Editing an antibody against a barstar-like protein

The target is a barstar (barnase inhibitor) superfamily protein from Rhodobacterales: MLRKVAIDCLAIQDWETFHDAFEQAFGFPGWYGRNLNAWIDCMTHLDEDGMSDFKALPDEIVILELSNANELKRIAPDILTATLEMTAFCNWRRAERGDPPLLLVSCYA

The starting binder is an antibody Fv: VH: QVQLVQSGAEVKKPGSSVKVSCKASGGTLSDSTISWVRQAPGQGLEWMGGIIPKYGEANYAQKFQGRVTITADESTSTAYMELSSLRSEDTAVYYCARESYSLFGALDIWGQGTMVTVSS VL: DIQMTQSPSTLSASVGDRVTITCRASRDIRNYLAWYQQKPGKAPKLLIYLADTLQSGVPSRFSGSGSGTEFTLTISSLQPDDFATYYCQQDLMRDELTFGGGTKVEIK

Predicted starting complex, target first:
């Protein structure tokens, strides 16, 4: 089944607000390091207990709905590009260990 | 075959800094993470930090926060680790190591190591 | 920070012995565990990743097992080339890599 999580890109202007937006949306753990490796670790394991408040159920795919992505593309295109690349990397990490992909990105630009 | 080649051994005085280089040959640093791991004589392995060269983003072990700087130059396929305010207990072999995509955090390629000796 | 505790710190064994080394994590790390072999004066060499998958070129006498918090490296029949120090390493949190303290396998 598909489970949608909305990220309003108007709330993102830099890496600090990037981390704020995702931490709030998924409830990253209290030890979240607010760096890209930490983001990758959290997003790779959204189907596991003990990582984030959010937990994807078996057979769920998480749709990241990036609303207002055209504004993020204008203001901080490197952040938008990195978000797409890191999401693909999370799925690739899962595939290499034999797990199904977890993340889809939906954005309007 | 990718190899990591590190700069040569160094002898340093207390209070100084050292910068060790780690160059990838036969490949690139793209889409990998480079870690720095040290080993004092007769001791175990200690992770110092790492960098994602593609994004230029480094993170550091808490013990070294404030004394270590890790950088990368993707155009030369070279990573650097600089440790400041050296003390005698920083005498160690310093390794760089690559995480391959297919090995998921395992460090599959290691540099030959750089001996840094801190003595007065 | 995820602490990795290895045991024993040293063991003496003879060629042909079955050797077992244990690694414990301070929290559930699933199967995000690697094993390394290190000989004096050399860089560590990756043996096993994802707890039980042998790196290319590693002899089949090496095997890994475990998940969660308890992990084991086994050498089914110790060979002369296997006298070395072995380290486990967790990689669940890539911004917090940690190694075990090491296990030195010595000739009896």
């Amino acid at each position: 089944m598909l489970r949608k999580v909305a990220i309003d890109c108007l709330a993102i202007q830099d890496w600090e607000t990037f981390h704020d937006a995702f931490e709030q949306a998924f409830g990253f753990p209290g030890w979240y390091g607010r760096n890209l490796n930490a983001w990758i670790d959290c997003m790779t394991h959204l189907d596991e207990d003990g990582m984030s408040d959010f937990k994807a159920l078996p057979d769920e795919i998480v749709i990241l709905e990036l609303s207002n992505a055209n504004e993020l593309k204008r203001i901080a295109p490197d952040i938008l590009t990195a978000t797409l690349e890191m999401t693909a990397f999370c799925n690739w990490r899962r595939a290499e260990r034999g797990d199904p992909p977890l993340l889809l990105v939906s954005c309007y630009a | 075959q990718v190899q990591l080649v590190q700069s040569g051994a160094e002898v340093k005085k207390p209070g100084s800094s050292v910068k060790v280089s780690c160059k990838a040959s036969g490949g690139t640093l793209s889409d990998s993470t480079i870690s720095w791991v040290r080993q004092a004589p007769g001791q175990g392995l200690e992770w110092m930090g790492g960098i994602i060269p593609k994004y230029g983003e480094a993170n550091y072990a808490q013990k070294f926060q404030g004394r270590v700087t890790i950088t990368a130059d993707e155009s030369t396929s070279t990573a650097y680790m600089e440790l400041s305010s050296l003390r005698s207990e920083d005498t160690a072999v310093y390794y760089c190591a690559r995480e391959s995509y297919s090995l998921f955090g395992a460090l599959d390629i290691w540099g030959q190591g750089t001996m840094v000796t801190v003595s007065s | 920070d995820i602490q990795m505790t290895q045991s024993p710190s040293t063991l003496s064994a003879s060629v042909g012995d079955r050797v077992t080394i244990t690694c414990r994590a301070s929290r559930d790390i699933r199967n995000y565990l690697a094993w390394y072999q290190q000989k004096p004066g050399k860089a560590p060499k990756l043996l096993i990743y994802l707890a039980d998958t042998l790196q290319s070129g590693v002899p089949s006498r090496f095997s890994g097992s475990g998940s969660g918090t308890e992990f084991t490296l086994t050498i089914s029949s110790l060979q002369p080339d296997d006298f070395a120090t072995y380290y486990c390493q967790q990689d669940l949190m890539r911004d917090e890599l940690t190694f075990g303290g090491g296990t030195k396998v010595e000739i009896k």

The site is mostly helical, taking in target residues L36 to H45 and D78 to R97, with loop residues such as W31, N35 and D99 alongside. Binder residues are marked HC (heavy chain) or LC (light chain), and unmarked residues belong to the target. Numbering runs sequentially along each chain. All structures and outcomes here are computed predictions, and none comes from an experiment. Each round edits the incumbent, the best design so far, and is compared with it.

What does HC T33->S do in CDR-H1? It is predicted to be neutral, and the starting design stays. The threonine only grazes N37 and the serine makes no lasting contact, so the missing methyl group probably contributes little.

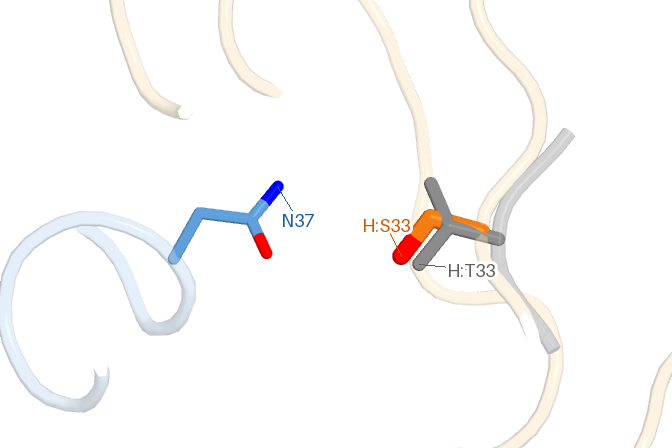
HC T33->S near target N37, with the old side chain in gray, the new one in orange and the target in blue. Dashes in these pictures mark polar contacts in a single prediction; some don't hold up in repeat predictions, and the text doesn't count them.

How do HC Y101->F and LC D95->S fare together? The pair outperforms in silico and becomes the incumbent. The pose shifts, and the CDR-H3 ring, now without its hydroxyl, lies against I40 and F89 instead of F89 and W92. In CDR-L3, serine gives up a hydrogen bond to N35 but removes a negative charge near D41. Less repulsion and a better hydrophobic fit could both contribute.

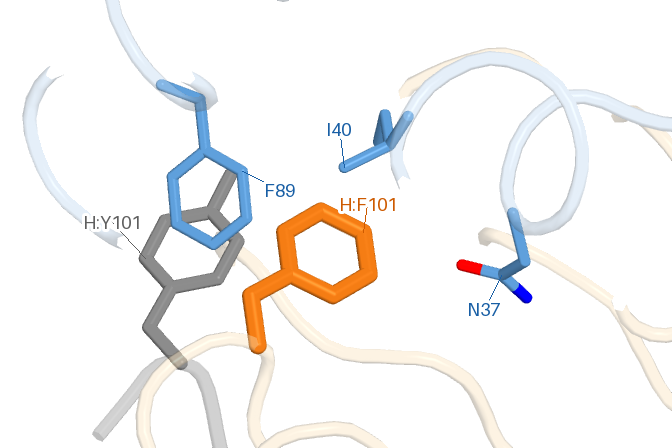
HC Y101->F with target N37, I40 and F89, the old binder laid onto the new pose.

What about LC T53->R in CDR-L2? The prediction is essentially unchanged, and the edit is dropped. Threonine has no stable contact, while arginine reaches the backbone of E96. A hydrogen bond at the rim may barely repay the cost of ordering a long side chain.

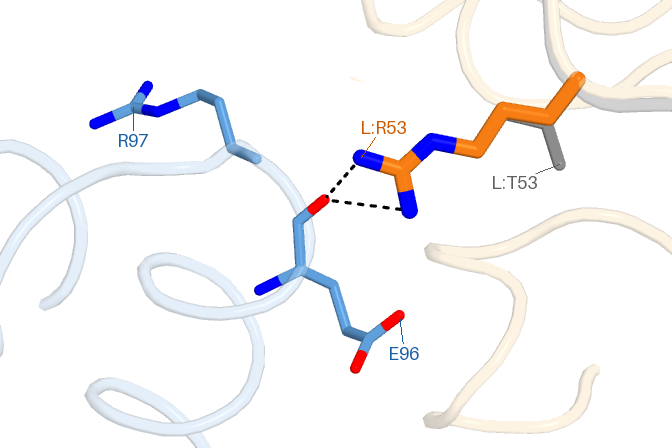
LC T53->R with target E96 and R97, the old binder laid onto the new pose.

Does HC T33->H make a difference? It comes out behind in the prediction. Threonine now hydrogen-bonds to N37, and histidine keeps that bond while adding packing. The contacts do not explain the setback, though the ring may be too bulky here.

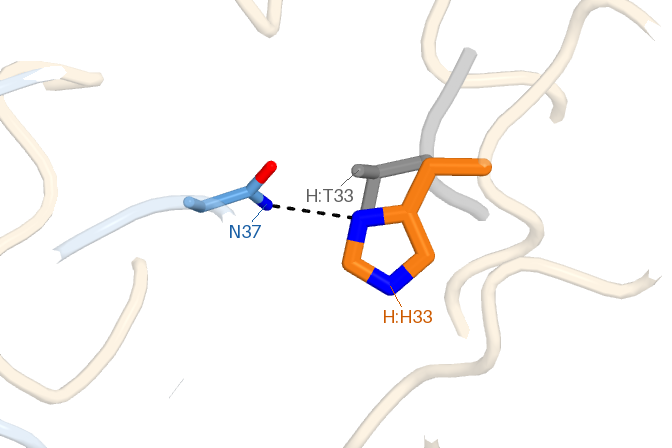
HC T33->H beside target N37.

And HC N59->T in CDR-H2? It is computed to be neutral and is not kept. Both small polar residues rest against N35, so the exchange alters little.

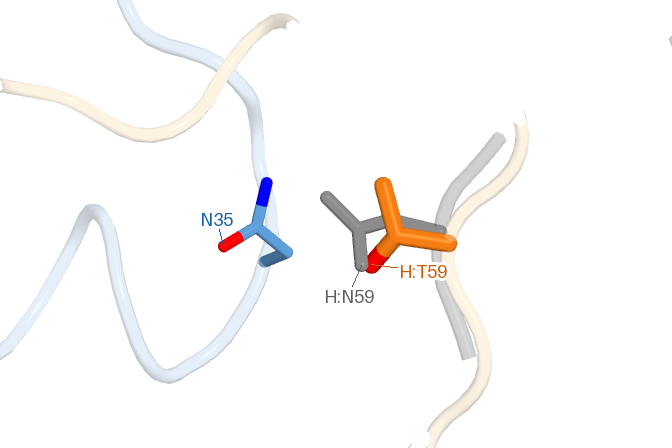
HC N59->T beside target N35.

What happens with HC G105->D and LC M93->D? They are predicted to be strongly deleterious, and the complex cannot be modelled reliably. The glycine only brushes target R93, but the methionine lies against W31, D41, C42 and M51. Aspartate would put charge in that partly hydrophobic patch, near acidic D41, although losing the glycine could also be responsible.

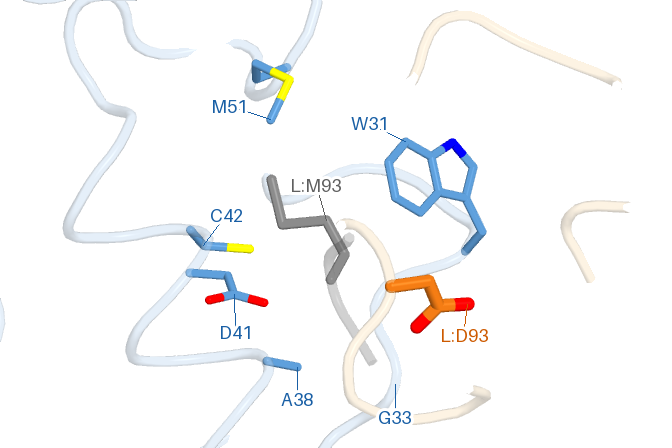
LC M93->D with target W31, D41, C42 and M51, the variant laid onto the earlier pose.

How about HC E57->S with LC M93->R? This pair is computed to be favorable and is carried forward. Serine preserves the glutamate's hydrogen bond to the L36 backbone, and arginine keeps only the methionine's contact with W31. The pose shifts, with LC R30 gaining a salt bridge to D99. Both edits make the binder more positive, which may suit this acid-rich site, but neither can be credited alone.

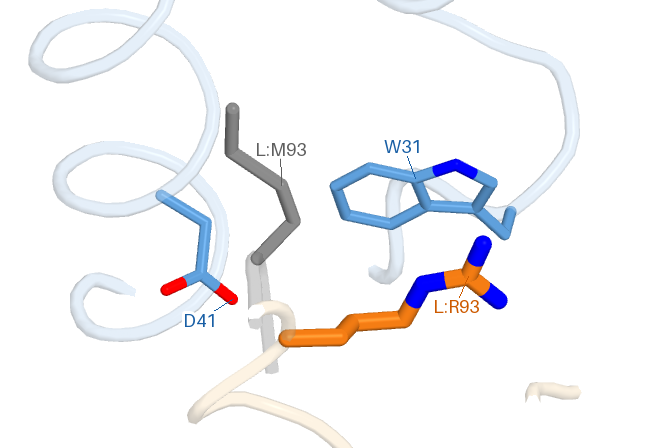
LC M93->R with target W31 and D41, the old binder laid onto the new pose.

Where does LC L92->N lead? It underperforms badly in silico. Leucine sits against H45, whereas asparagine merely skims W31 and D41. The binder moves, and HC S57 and HC N59 lose their hydrogen bonds to L36 and N37. The leucine's hydrophobic contact seems to help position the whole antibody.

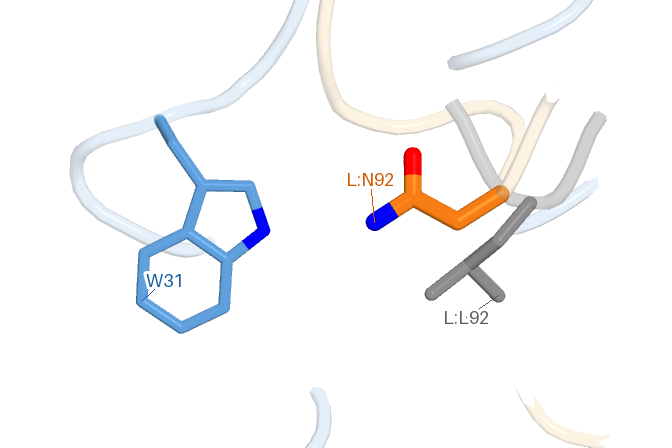
LC L92->N near target W31, the old binder laid onto the new pose.

What do LC R93->F and LC R94->W bring to CDR-L3? They fall far behind in the prediction. Phenylalanine extends the contact from W31 to D41, H45 and M51, and tryptophan reaches F89. However, the hydrogen bond from LC R94 to N37 disappears, along with two positive charges near D41. The added packing apparently cannot compensate.

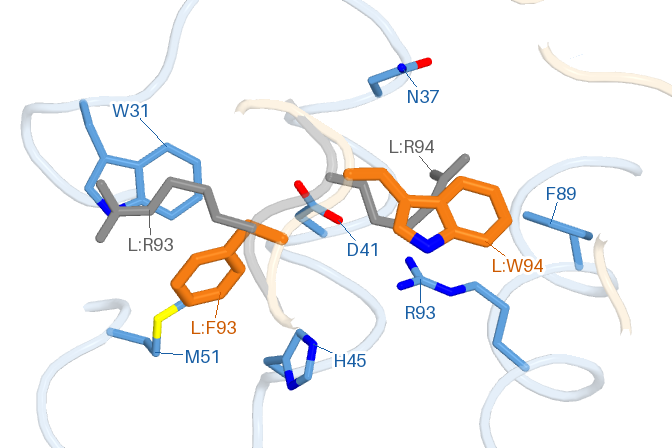
LC R93->F and LC R94->W with target W31, N37, D41, H45, M51, F89 and R93.

How does the design respond to HC Y55->Q with HC F104->L? The result is computed to be highly unfavorable, with no dependable placement of the binder. The tyrosine covers L36, A82 and M86 and hydrogen-bonds to E85, while the phenylalanine touches R97. Glutamine would lack the tyrosine's broad hydrophobic face, but either edit could be at fault.

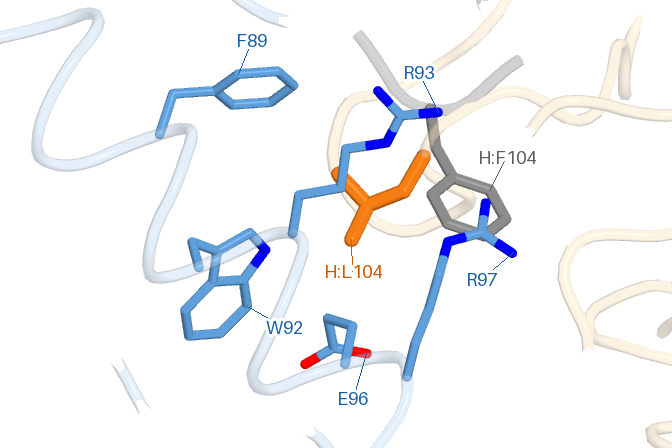
HC F104->L with target F89, W92, R93, E96 and R97.

What about HC F104->P? It is predicted to be strongly beneficial and gives a new incumbent. Where phenylalanine touches only R97, proline nestles against F89, W92, R93 and E96. HC F101 and HC S102 gain backbone hydrogen bonds to W92, and LC D91 gains one to target R93. The compact, rigid ring plausibly shapes CDR-H3 and lets it settle against the helix.

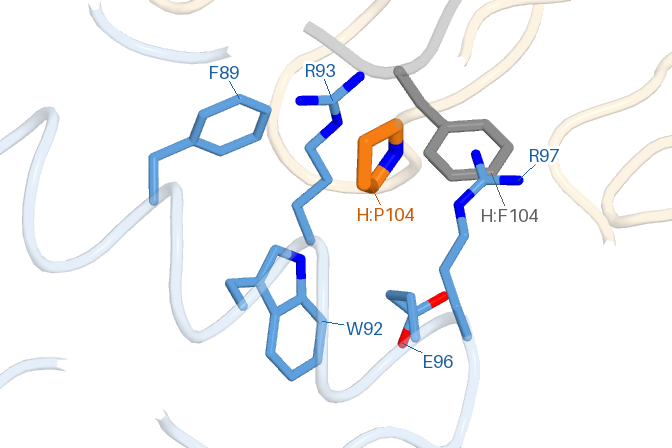
HC F104->P with target F89, W92, R93, E96 and R97.

What does the reversion HC F101->Y do? It underperforms in silico. Phenylalanine contacts F89 and makes a backbone hydrogen bond to W92, while tyrosine only brushes W92, and HC S102 loses its bond there too. The hydroxyl appears to suit this hydrophobic spot poorly, which supports keeping the earlier edit.

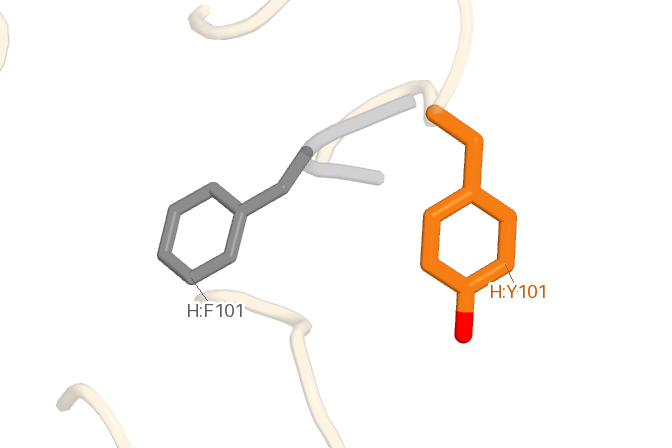
HC F101->Y, the old binder laid onto the new pose, with no target residue close enough to draw.

How do HC Y55->W and LC S95->T compare? They come out far behind in the prediction. Tryptophan retains the tyrosine's contacts and adds others, including I40, M86 and F89. The serine has by now settled against N37 and A38 and hydrogen-bonds to D41, but threonine only grazes W31 and N35. Those lost bonds may matter, or the larger ring may crowd the interface.

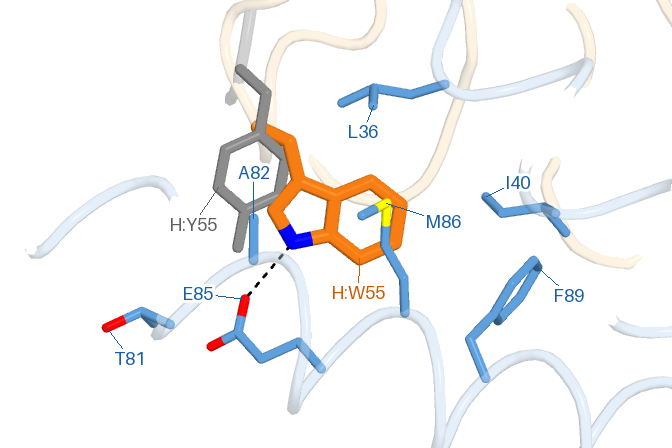
HC Y55->W with target L36, I40, A82, E85, M86 and F89.

What follows from LC L33->V with LC D91->Y? The pair is computed to be unfavorable. The CDR-L1 edit removes only a glancing contact with R97. Tyrosine keeps the backbone hydrogen bond to target R93 but forfeits the aspartate's salt bridge to R97, which seems the likelier cost.

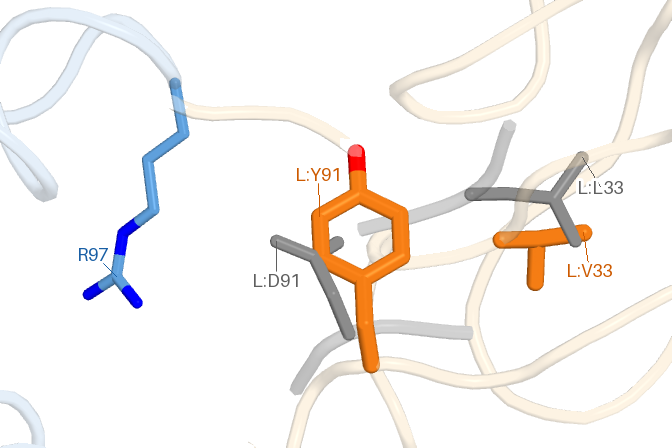
LC D91->Y and LC L33->V near target R97.

And HC Y55->V with LC D91->E? These underperform by a wide margin in silico. Valine keeps L36 but loses A82 and the bond to E85. Glutamate preserves the charge, yet makes neither the R97 salt bridge nor the backbone bond to target R93. Side-chain length may matter at both positions.

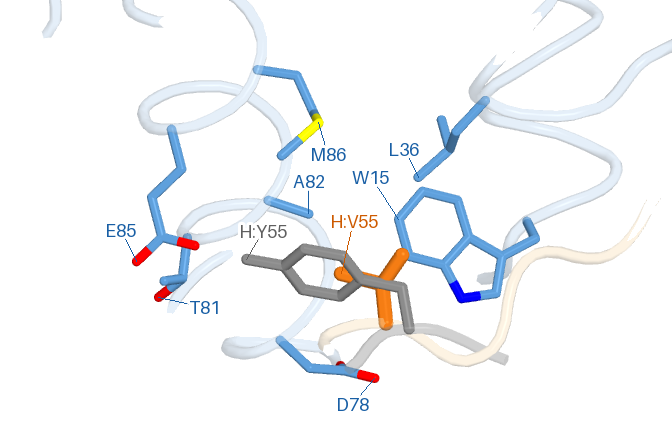
HC Y55->V with target L36, A82, E85 and M86.

What comes of HC Y55->D with LC R94->W? They are predicted to be severely deleterious, leaving the binding mode uncertain. Aspartate would face acidic E85 in place of a hydrogen-bonding ring. Tryptophan replaces an arginine that bonds to N37 and D41 and also touches I40, F89 and target R93. Either change could unseat the binder.

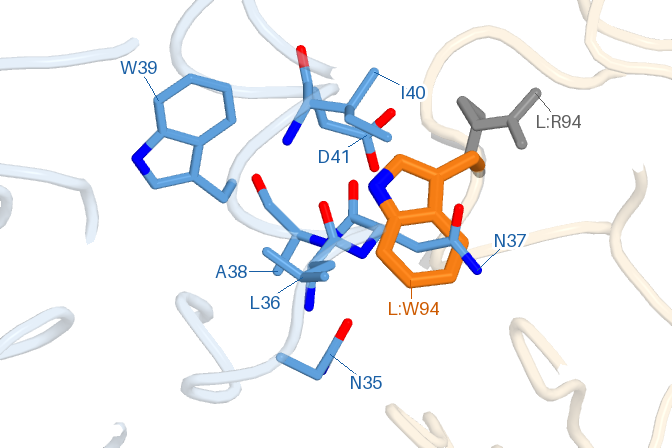
LC R94->W with target N37, I40 and D41, the variant laid onto the earlier pose.

How do LC R93->D and LC S95->V turn out? They are computed to be very unfavorable, and no trustworthy complex emerges. The arginine against W31 becomes an acid near D41, and valine lacks the hydroxyl that serine offers D41. Repulsion and lost hydrogen bonding are both plausible causes.

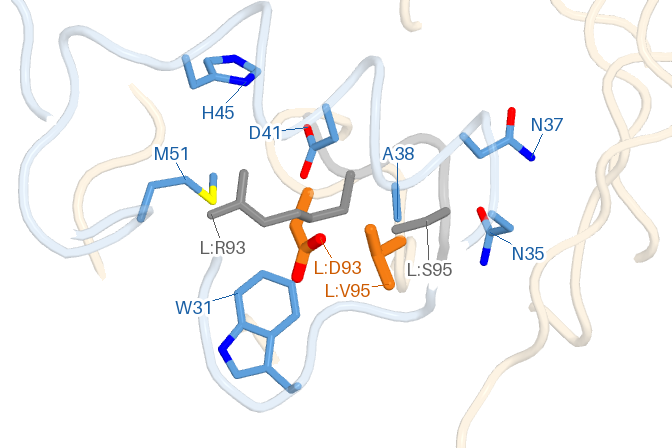
LC R93->D and LC S95->V with target W31, N37, A38 and D41.

The best design carries HC E57->S, HC Y101->F, HC F104->P, LC M93->R and LC D95->S. It far outperforms the start in silico, and its interface is modelled with confidence: VH: QVQLVQSGAEVKKPGSSVKVSCKASGGTLSDSTISWVRQAPGQGLEWMGGIIPKYGSANYAQKFQGRVTITADESTSTAYMELSSLRSEDTAVYYCARESFSLPGALDIWGQGTMVTVSS VL: DIQMTQSPSTLSASVGDRVTITCRASRDIRNYLAWYQQKPGKAPKLLIYLADTLQSGVPSRFSGSGSGTEFTLTISSLQPDDFATYYCQQDLRRSELTFGGGTKVEIK

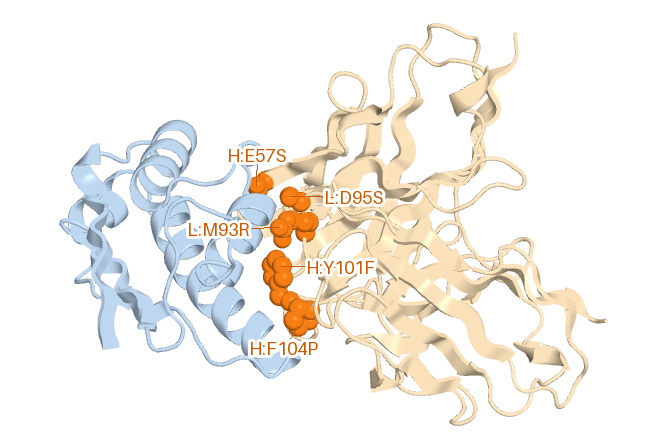
The final complex, with the target pale blue, the binder pale orange and the changed side chains as orange spheres.

Against the target's F89 to E96 stretch, the predictions favor compact proline at HC 104 and phenylalanine rather than tyrosine at HC 101. They also favor hydrophobic leucine at LC 92, against H45. Single edits support each of these choices.

The remaining preferences rest on paired edits and are less certain. The predictions favor tyrosine at HC 55, spanning L36, A82 and E85, a small hydrogen-bonding serine at HC 57, and aspartate at LC 91, opposite R97. Around W31, N37 and D41, they favor arginines at LC 93 and LC 94 and serine at LC 95. They argue against acids near D41 or E85, histidine at HC 33, and large aromatics that add packing at the expense of polar contacts.